# Side-chain replacements in a nanobody against a bacterial toxin

A methionine in a helix near the C-terminal end of the target, a bacterial toxin, is the most distinctive residue of this site: much of the starting nanobody's CDR3 loop gathers around it. All structures and binding effects described here are computed, with no experimental measurement behind them.

Target sequence: MKQFKWDSTKNAWLKKNRGISFEDILLDIQNGKLLDKVETSNPEKYPGQKIFIVDHDGYCVLVPHIEIDAMIFLKTLFPSRVATKIYKSMLTTASVKKGGKGDR

Starting nanobody: DVQLVESGGGLVHPGGSLRLSCAASGRTSSLLRMGWFRQAPGKDREFVAAIGLLVDTTYYADSVQGRFTISRDNDKNSVYLQMNSLKPEDTAVYYCAASRNSVRPERPSWYDYWGRGTQVTVSS

A model of the two together, with the target as the first chain:
Amino acid sequence: MKQFKWDSTKNAWLKKNRGISFEDILLDIQNGKLLDKVETSNPEKYPGQKIFIVDHDGYCVLVPHIEIDAMIFLKTLFPSRVATKIYKSMLTTASVKKGGKGDR
Amino acid sequence: DVQLVESGGGLVHPGGSLRLSCAASGRTSSLLRMGWFRQAPGKDREFVAAIGLLVDTTYYADSVQGRFTISRDNDKNSVYLQMNSLKPEDTAVYYCAASRNSVRPERPSWYDYWGRGTQVTVSS
Repeated sequence: MKQFKWDSTKNAWLKKNRGISFEDILLDIQNGKLLDKVETSNPEKYPGQKIFIVDHDGYCVLVPHIEIDAMIFLKTLFPSRVATKIYKSMLTTASVKKGGKGDR
Repeated sequence: DVQLVESGGGLVHPGGSLRLSCAASGRTSSLLRMGWFRQAPGKDREFVAAIGLLVDTTYYADSVQGRFTISRDNDKNSVYLQMNSLKPEDTAVYYCAASRNSVRPERPSWYDYWGRGTQVTVSS
């Protein structure tokens, strides 16, 4: 199993400002919600960076990271409308509950 | 660009054990999950077990839960299937499979790469 690490100040900022933490991402990965791992589209700006495409509650979250040996350093995360469209067939289908959440 | 090679199949009496291995080679850095499927003569290919390659989450078909254990080497792209308490209904060709995603581990259509298979026969 790879070791996941991140900046604790950045993680706190993400929790506060985006409502998603790196711990949420690890849980998603553990639950089979990792849709893809892709290279950065801008390797000149972000050398060696890869991106996890993660299904978080039916919406794609992109997670830039760097892999060094057995360590993965998570840099940030952001939701993506474009990725949500591209990966739509892989996303979790919302369940209907009593008092449900509505369509997704 | 990814090759999967199974080994460890054979003939065994009911109640016996076997250990299958699958070695992945080629462009393995994109793989996120590996698993095992099986196909008995005249039947559809069925899910057996899967394991995540970043986080070692394991999944098992109900029919093998508690009898089979999937595992992997951290330093290699190899997975193993320890099969205990084997029954005649476990007789099948066992296929290793690998995926560039970690969704729906029981669905063969979500796996990108497949091995050629290894025969397991459980008989008196």

Residues are numbered sequentially along each chain, without an antibody numbering scheme. The methionine is target Met90. Elsewhere, the binder's CDR1 lies along target Leu34 to Lys37, while CDR2 meets the target's N-terminus and the helix bearing Ile29 and Gln30. Each round makes one replacement in the binder and is compared with the running best, initially the starting design.

## 1. Ser102 to Thr

Ser102, in the binder's CDR3, hydrogen-bonds to the backbone of target Leu34, partly through its own backbone. Threonine is predicted to strengthen binding and enters the running best. It keeps those bonds, adds one to the backbone of target Gly32 and rests against that glycine. Its extra methyl group probably fills space while helping to orient the hydroxyl.

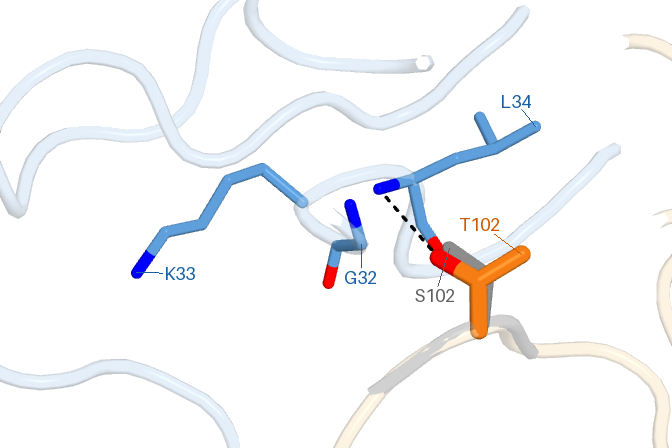
Ser102 to Thr beside target Gly32, Lys33 and Leu34, with the old side chain gray, the new one orange and target residues blue. Each close-up shows one of several predicted models, with close polar atoms joined by dashes; the text follows the consensus of the predictions, so the two can differ.

## 2. Asn101 to His

Binder Asn101, also in CDR3, lies against target Leu35 and Met90. With histidine, predicted binding is essentially unchanged, and Asn101 stays. The ring meets the same residues, suggesting that either polar side chain covers this nonpolar patch adequately.

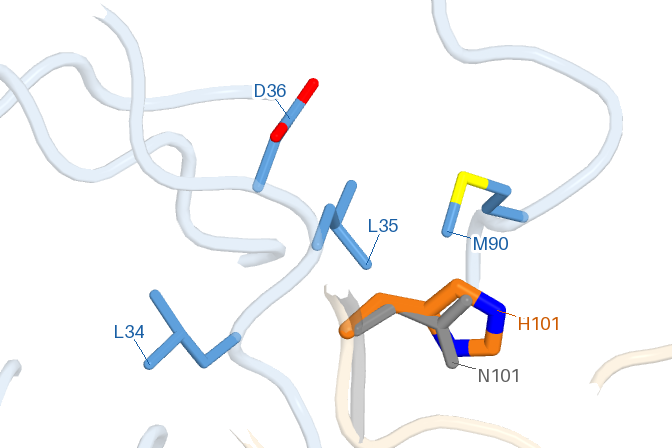
Asn101 to His, with target Leu34, Leu35, Asp36 and Met90.

## 3. Ser30 to Arg

Ser30, in the binder's CDR1, has no persistent contact with the target. The predicted effect of arginine is positive, and the replacement is carried forward. Arg30 forms a salt bridge with target Asp36 and a hydrogen bond to the backbone of Lys37. A long, positively charged side chain suits this acidic spot, although the gain need not come from the charge pairing itself.

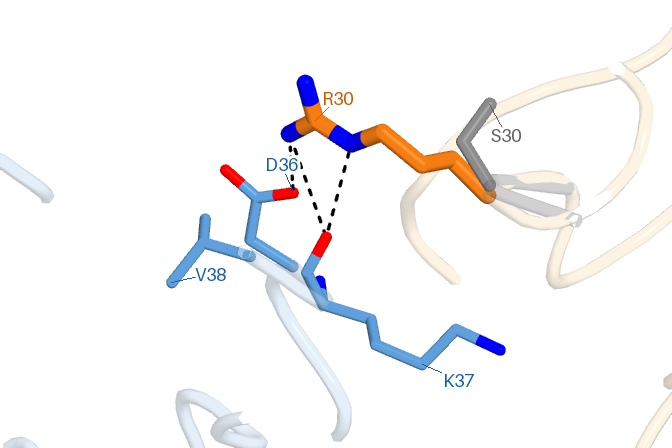
Ser30 to Arg next to target Asp36, Lys37 and Val38.

## 4. Thr102 to Ser

This round restores the binder's original serine, removing the threonine that bonds to the backbone of target Gly32 and Leu34. The reversion is a poorer predicted binder, so Thr102 remains. Serine still touches Gly32 and bonds to Leu34, but the Gly32 hydrogen bond disappears, as does the contact of binder Val103 with target Met90. Threonine thus appears to steady its neighbor as well.

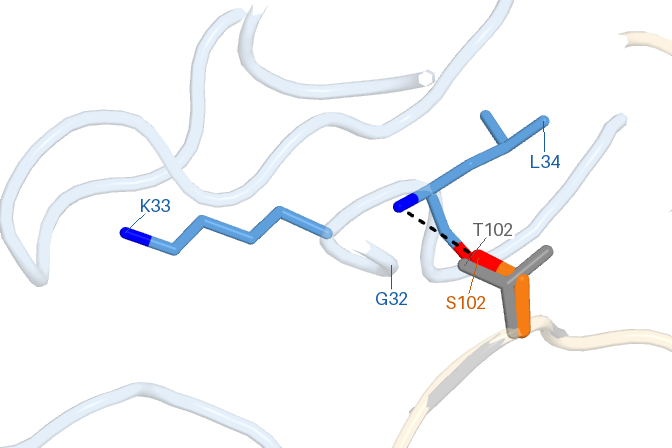
Thr102 to Ser, shown with target Gly32, Lys33 and Leu34.

## 5. Gly52 to Leu

Gly52, in the binder's CDR2, has no side chain and makes no lasting target contact. With leucine, predicted binding is greatly improved, and this design becomes the running best.

Leu52 only grazes target Ile29, Gln30 and Gly32. Nearby, binder Asp56 gains a hydrogen bond to the backbone of target Met1, while binder Leu54 loses contact with target Phe4 and binder Trp110 with target Ser89. These shifts hardly account for so large a gain. Leucine may fill a gap or restrain a loop that glycine leaves flexible.

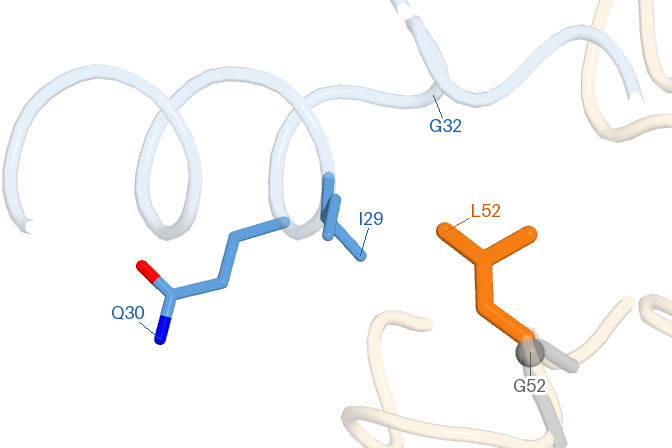
Gly52 to Leu near target Ile29, Gln30 and Gly32.

## 6. Leu32 to Ala

Binder Leu32, in CDR1, rests on target Leu34 and Asp36. Alanine is predicted to weaken binding and is not kept. It makes only glancing contact with target Leu34 and Lys37. Binder Leu31 gains a backbone hydrogen bond to target Lys37, and binder Leu54 exchanges target Ile72 for Ile29. A methyl group is probably too small to provide leucine's nonpolar cover.

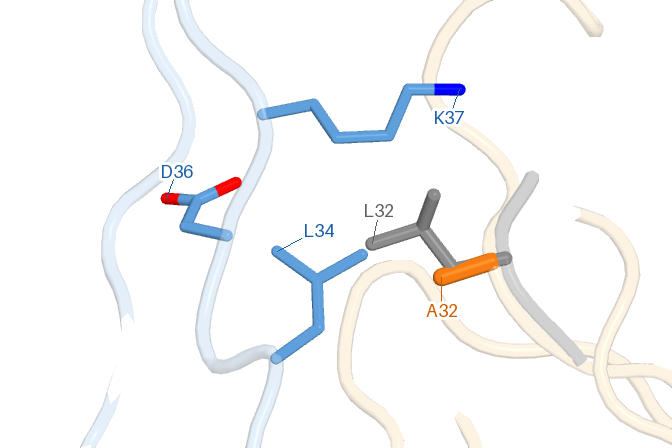
Leu32 to Ala, with target Leu34, Asp36 and Lys37.

## 7. Leu54 to Asn

Leu54, in the binder's CDR2, forms a backbone-to-backbone hydrogen bond with target Lys2 and sits against Lys2, Phe52 and Ile72. The predicted effect of asparagine is strongly negative, and leucine is retained. The variant cannot be placed reliably on the target, so its contacts are unknown. A polar amide is presumably ill-suited to the hydrophobic surface of Phe52 and Ile72.

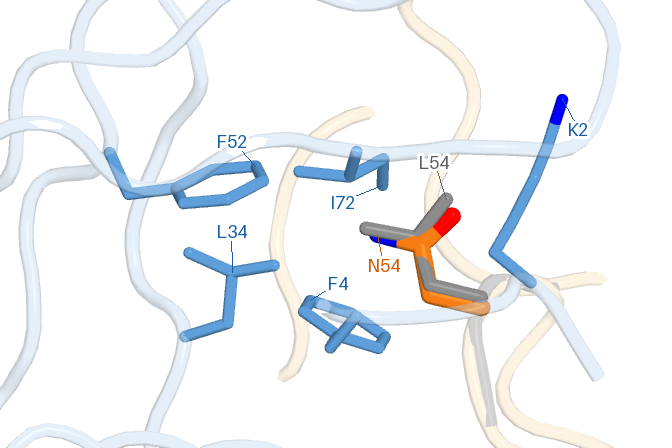
Leu54 to Asn, with the variant laid onto the earlier design's pose beside target Lys2, Phe4, Leu34, Phe52 and Ile72.

## 8. Leu32 to Asn

Asparagine replaces the CDR1 leucine that covers target Leu34 and Asp36. Predicted binding is reduced, and Leu32 stays. Asn32 touches Leu34 but not Asp36, and binder Leu54 again loses target Ile72. A new salt bridge from binder Arg100 to target Asp36 and a contact between binder Trp110 and target Ser89 do not compensate. Together with alanine, this suggests that the position needs both bulk and nonpolar character.

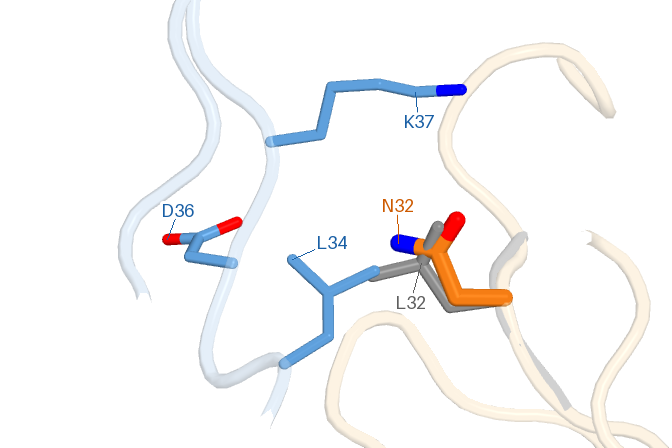
Leu32 to Asn beside target Leu34, Asp36 and Lys37.

## 9. Arg30 to Val

Binder Arg30 pairs with target Asp36 and bonds to the backbone of Lys37. Valine leaves predicted binding about the same, and the running best keeps arginine. Val30 has no regular target contact, so the salt bridge appears dispensable in this design. The contacts do not explain why arginine outperforms serine yet only matches valine; an effect on the shape of CDR1 is possible.

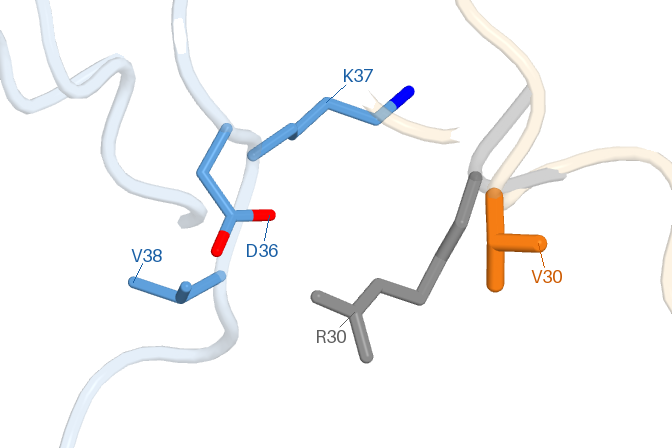
Arg30 to Val, with target Asp36, Lys37 and Val38.

## 10. Trp110 to Ala

Trp110, late in the binder's CDR3, leans on target Met90. The alanine variant is neither a better nor a poorer predicted binder and is not adopted. Ala110 no longer reaches the target. The indole contact seems to contribute little, perhaps because other CDR3 residues already cover Met90.

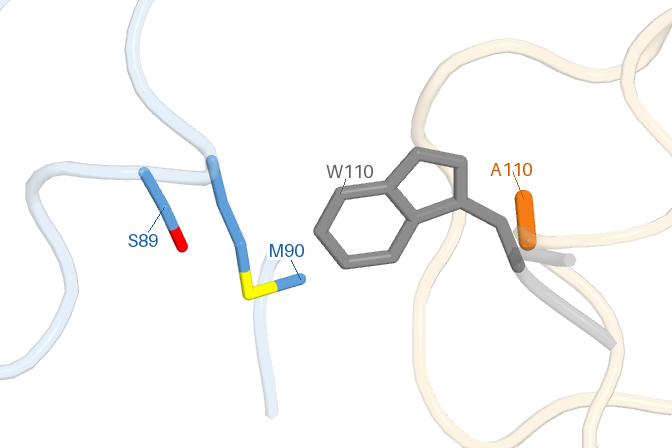
Trp110 to Ala near target Ser89 and Met90.

## 11. Thr57 to Gln

Binder Thr57, in CDR2, hydrogen-bonds to the backbone of target Gln30. Glutamine is predicted to weaken binding, so threonine remains. Gln57 merely brushes that residue, without the bond, and binder Val55 loses contact with target Met1. A short hydroxyl-bearing side chain likely matches the distance to the target backbone better than a long, flexible amide.

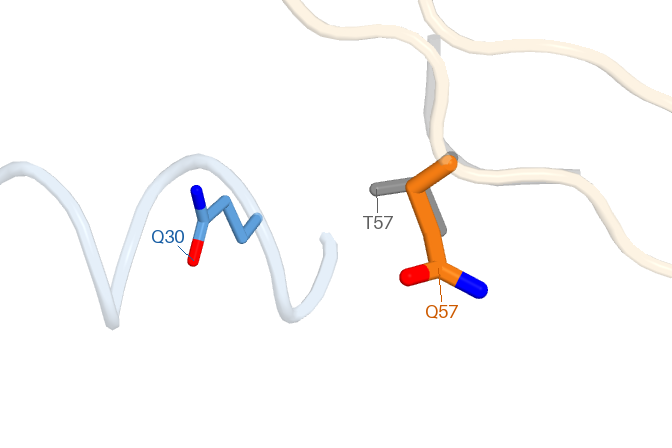
Thr57 to Gln facing target Gln30.

## 12. Trp110 to Tyr

Tyrosine puts a smaller aromatic ring in place of the binder tryptophan that touches target Met90. The predicted effect is negligible, and Trp110 is kept. Tyr110 has only faint contact with target Ser89 and Met90. As with alanine, loosening this contact costs little, which points to a peripheral role.

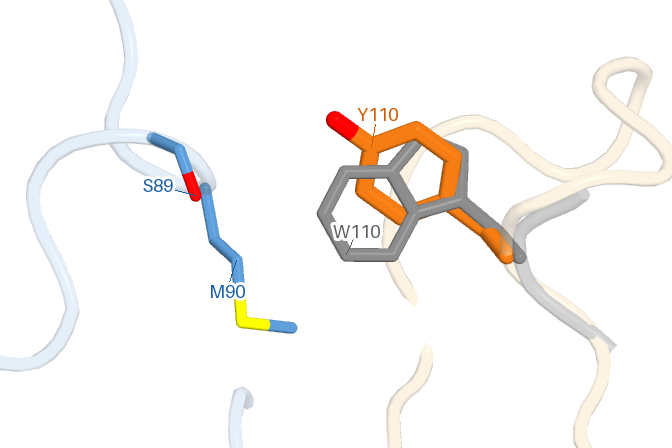
Trp110 to Tyr, shown with target Ser89 and Met90.

## 13. Ser29 to Tyr

Ser29, in the binder's CDR1, makes a backbone hydrogen bond to target Lys37. With tyrosine, predicted binding is effectively unchanged, and serine stays. The bond persists and the ring adds no regular contact, consistent with an interaction that does not use the side chain.

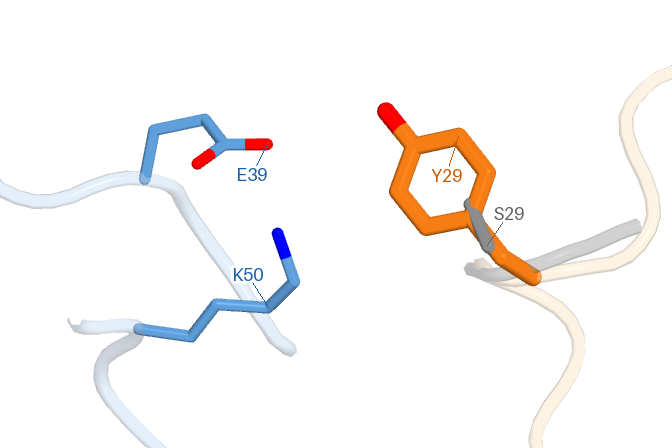
Ser29 to Tyr, with target Glu39 and Lys50.

## 14. Val103 to Leu

Binder Val103, in CDR3, sits against target Met90. Leucine gives a much poorer predicted binder and is discarded. It keeps the Met90 contact and also reaches target Leu35, so the contacts alone do not explain the loss. Valine is compact and branches close to the backbone, and a longer side chain may crowd the site or distort the loop.

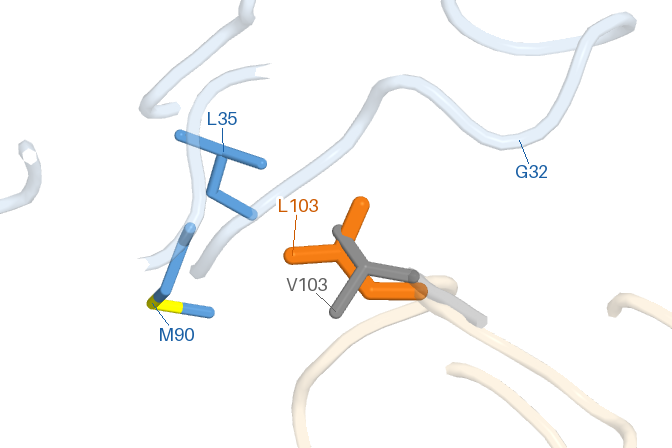
Val103 to Leu among target Gly32, Leu35 and Met90.

## 15. Leu54 to Trp

Tryptophan replaces the CDR2 leucine that bonds to the backbone of target Lys2 and contacts Lys2, Phe52 and Ile72. It is predicted to weaken binding sharply, and Leu54 remains. Trp54 keeps the backbone bond and touches target Lys2, Lys37, Glu67 and Ile72, but no longer Phe52. Binder Val55 also loses target Met1. The indole seems too large to settle where leucine does, and with the asparagine result this implies that both size and hydrophobicity matter.

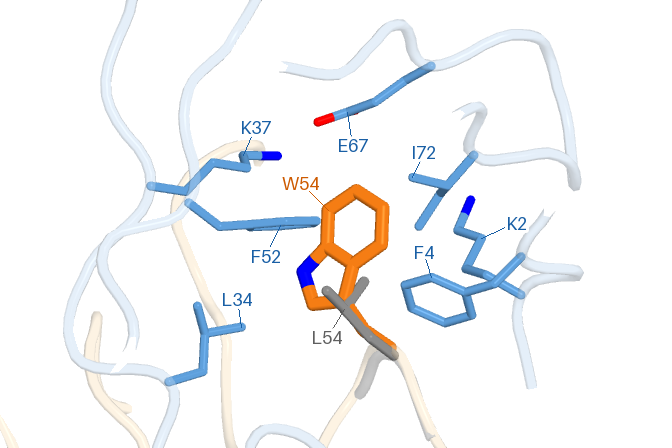
Leu54 to Trp, with target residues including Lys2, Lys37, Phe52, Glu67 and Ile72.

## 16. Tyr59 to Met

Binder Tyr59, in CDR2, lightly touches target Gln30, Asn31 and Gly32. The predicted effect of methionine is negative, so tyrosine is retained. Met59 makes no sustained contact with the target. The rigid ring may shield the edge of the interface or support CDR2, though such light contacts leave the reason uncertain.

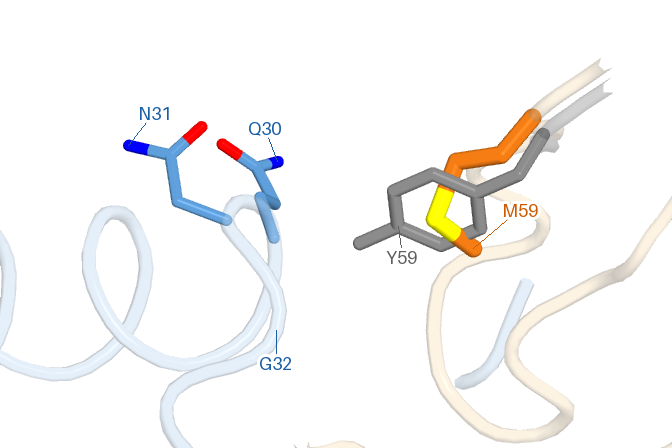
Tyr59 to Met beside target Gln30, Asn31 and Gly32.

## 17. Arg100 to Phe

Arg100, in the binder's CDR3, has only marginal contact with target Leu35 and Asp36. Phenylalanine makes no clear difference to predicted binding and is not carried forward. It skims the same residues. That a charged and an aromatic side chain serve equally suggests that this position contributes little directly.

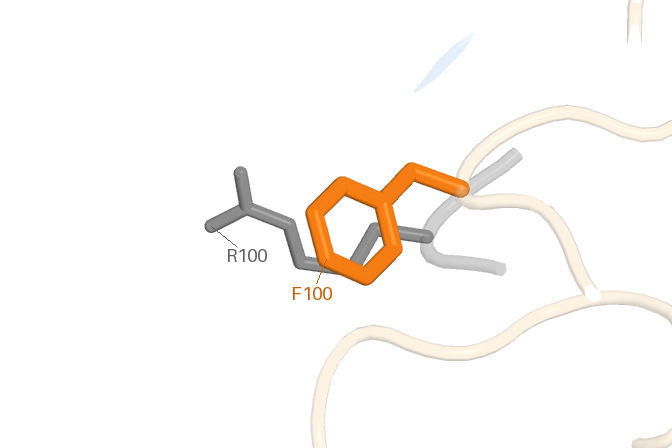
Arg100 to Phe, with no target residue close enough to be drawn.

## 18. Val103 to Lys

Lysine replaces the binder's CDR3 valine that rests against target Met90. Predicted binding is reduced, and Val103 stays. Lys103 lies along target Leu35, forms a salt bridge with target Asp55, and hydrogen-bonds to target Thr92 and the backbone of Met90. These polar bonds may explain why it loses less than leucine, but both results suggest a preference for valine's compact shape.

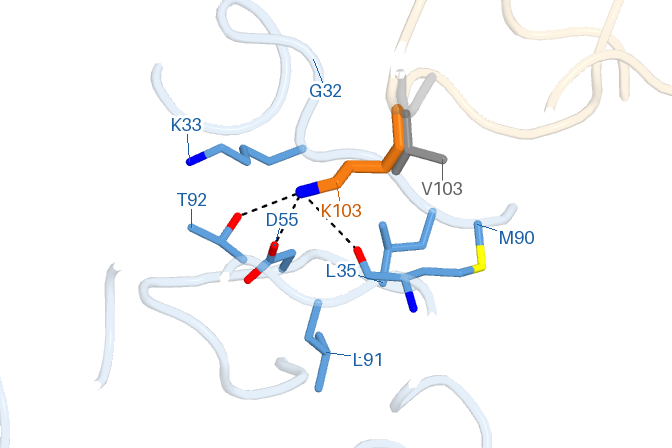
Val103 to Lys, with target residues including Leu35, Asp55, Met90 and Thr92.

## 19. Ser29 to Met

Methionine takes the place of the CDR1 serine whose backbone bonds to target Lys37. The variant is a far poorer predicted binder, and Ser29 is kept. The backbone bond survives, and binder Thr102 even gains a hydrogen bond to the backbone of target Lys33. The contacts do not account for this loss, nor does size alone, since the larger tyrosine is tolerated.

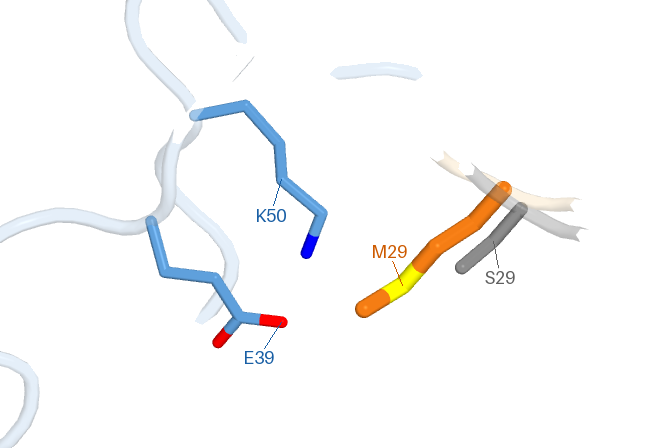
Ser29 to Met, shown with target Glu39 and Lys50.

## The final design

The best design overall is the one from round 5, which carries Ser30 to Arg, Gly52 to Leu and Ser102 to Thr. It is a far better predicted binder than the starting nanobody, and its interface is modelled with confidence.

Final sequence: DVQLVESGGGLVHPGGSLRLSCAASGRTSRLLRMGWFRQAPGKDREFVAAILLLVDTTYYADSVQGRFTISRDNDKNSVYLQMNSLKPEDTAVYYCAASRNTVRPERPSWYDYWGRGTQVTVSS

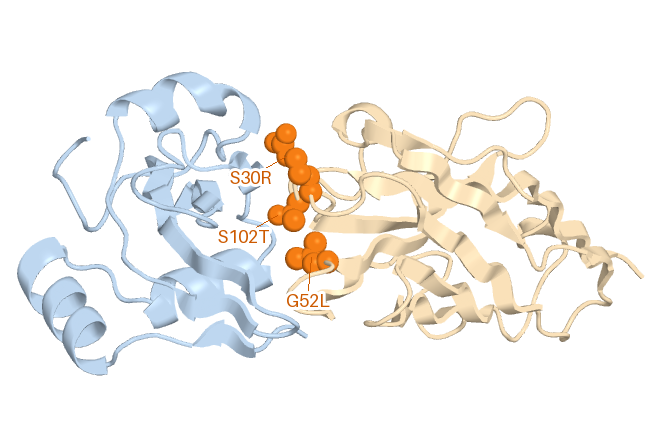
The whole final complex, with the target pale blue, the binder pale orange and the side chains that differ from the start as orange spheres.

## What the target wants from a binder

The predictions favor closely fitting nonpolar side chains combined with hydrogen bonds to the target's backbone. The interface depends most clearly on medium-sized aliphatic residues in the binder: Leu54 against target Phe52 and Ile72, Val103 against target Met90, and Leu32 over target Leu34 and Asp36. Leucine is also strongly favored over glycine at binder position 52, despite little direct contact.

Threonine is the preferred residue tested at binder positions 102 and 57, where it bonds to the backbone of target Gly32 and Leu34, and of target Gln30, respectively. Tyrosine is favored over methionine at 59. Arginine improves on serine at binder position 30, though valine does about as well, and positions 100, 101 and 110 tolerate the replacements tried.

In the binder, the predictions argue against polar or oversized residues at 54, small or polar ones at 32, longer side chains at 57 and 103, and methionine at 29. Added contacts, even salt bridges, do not reliably improve predicted binding when they come at the expense of a well-fitted side chain.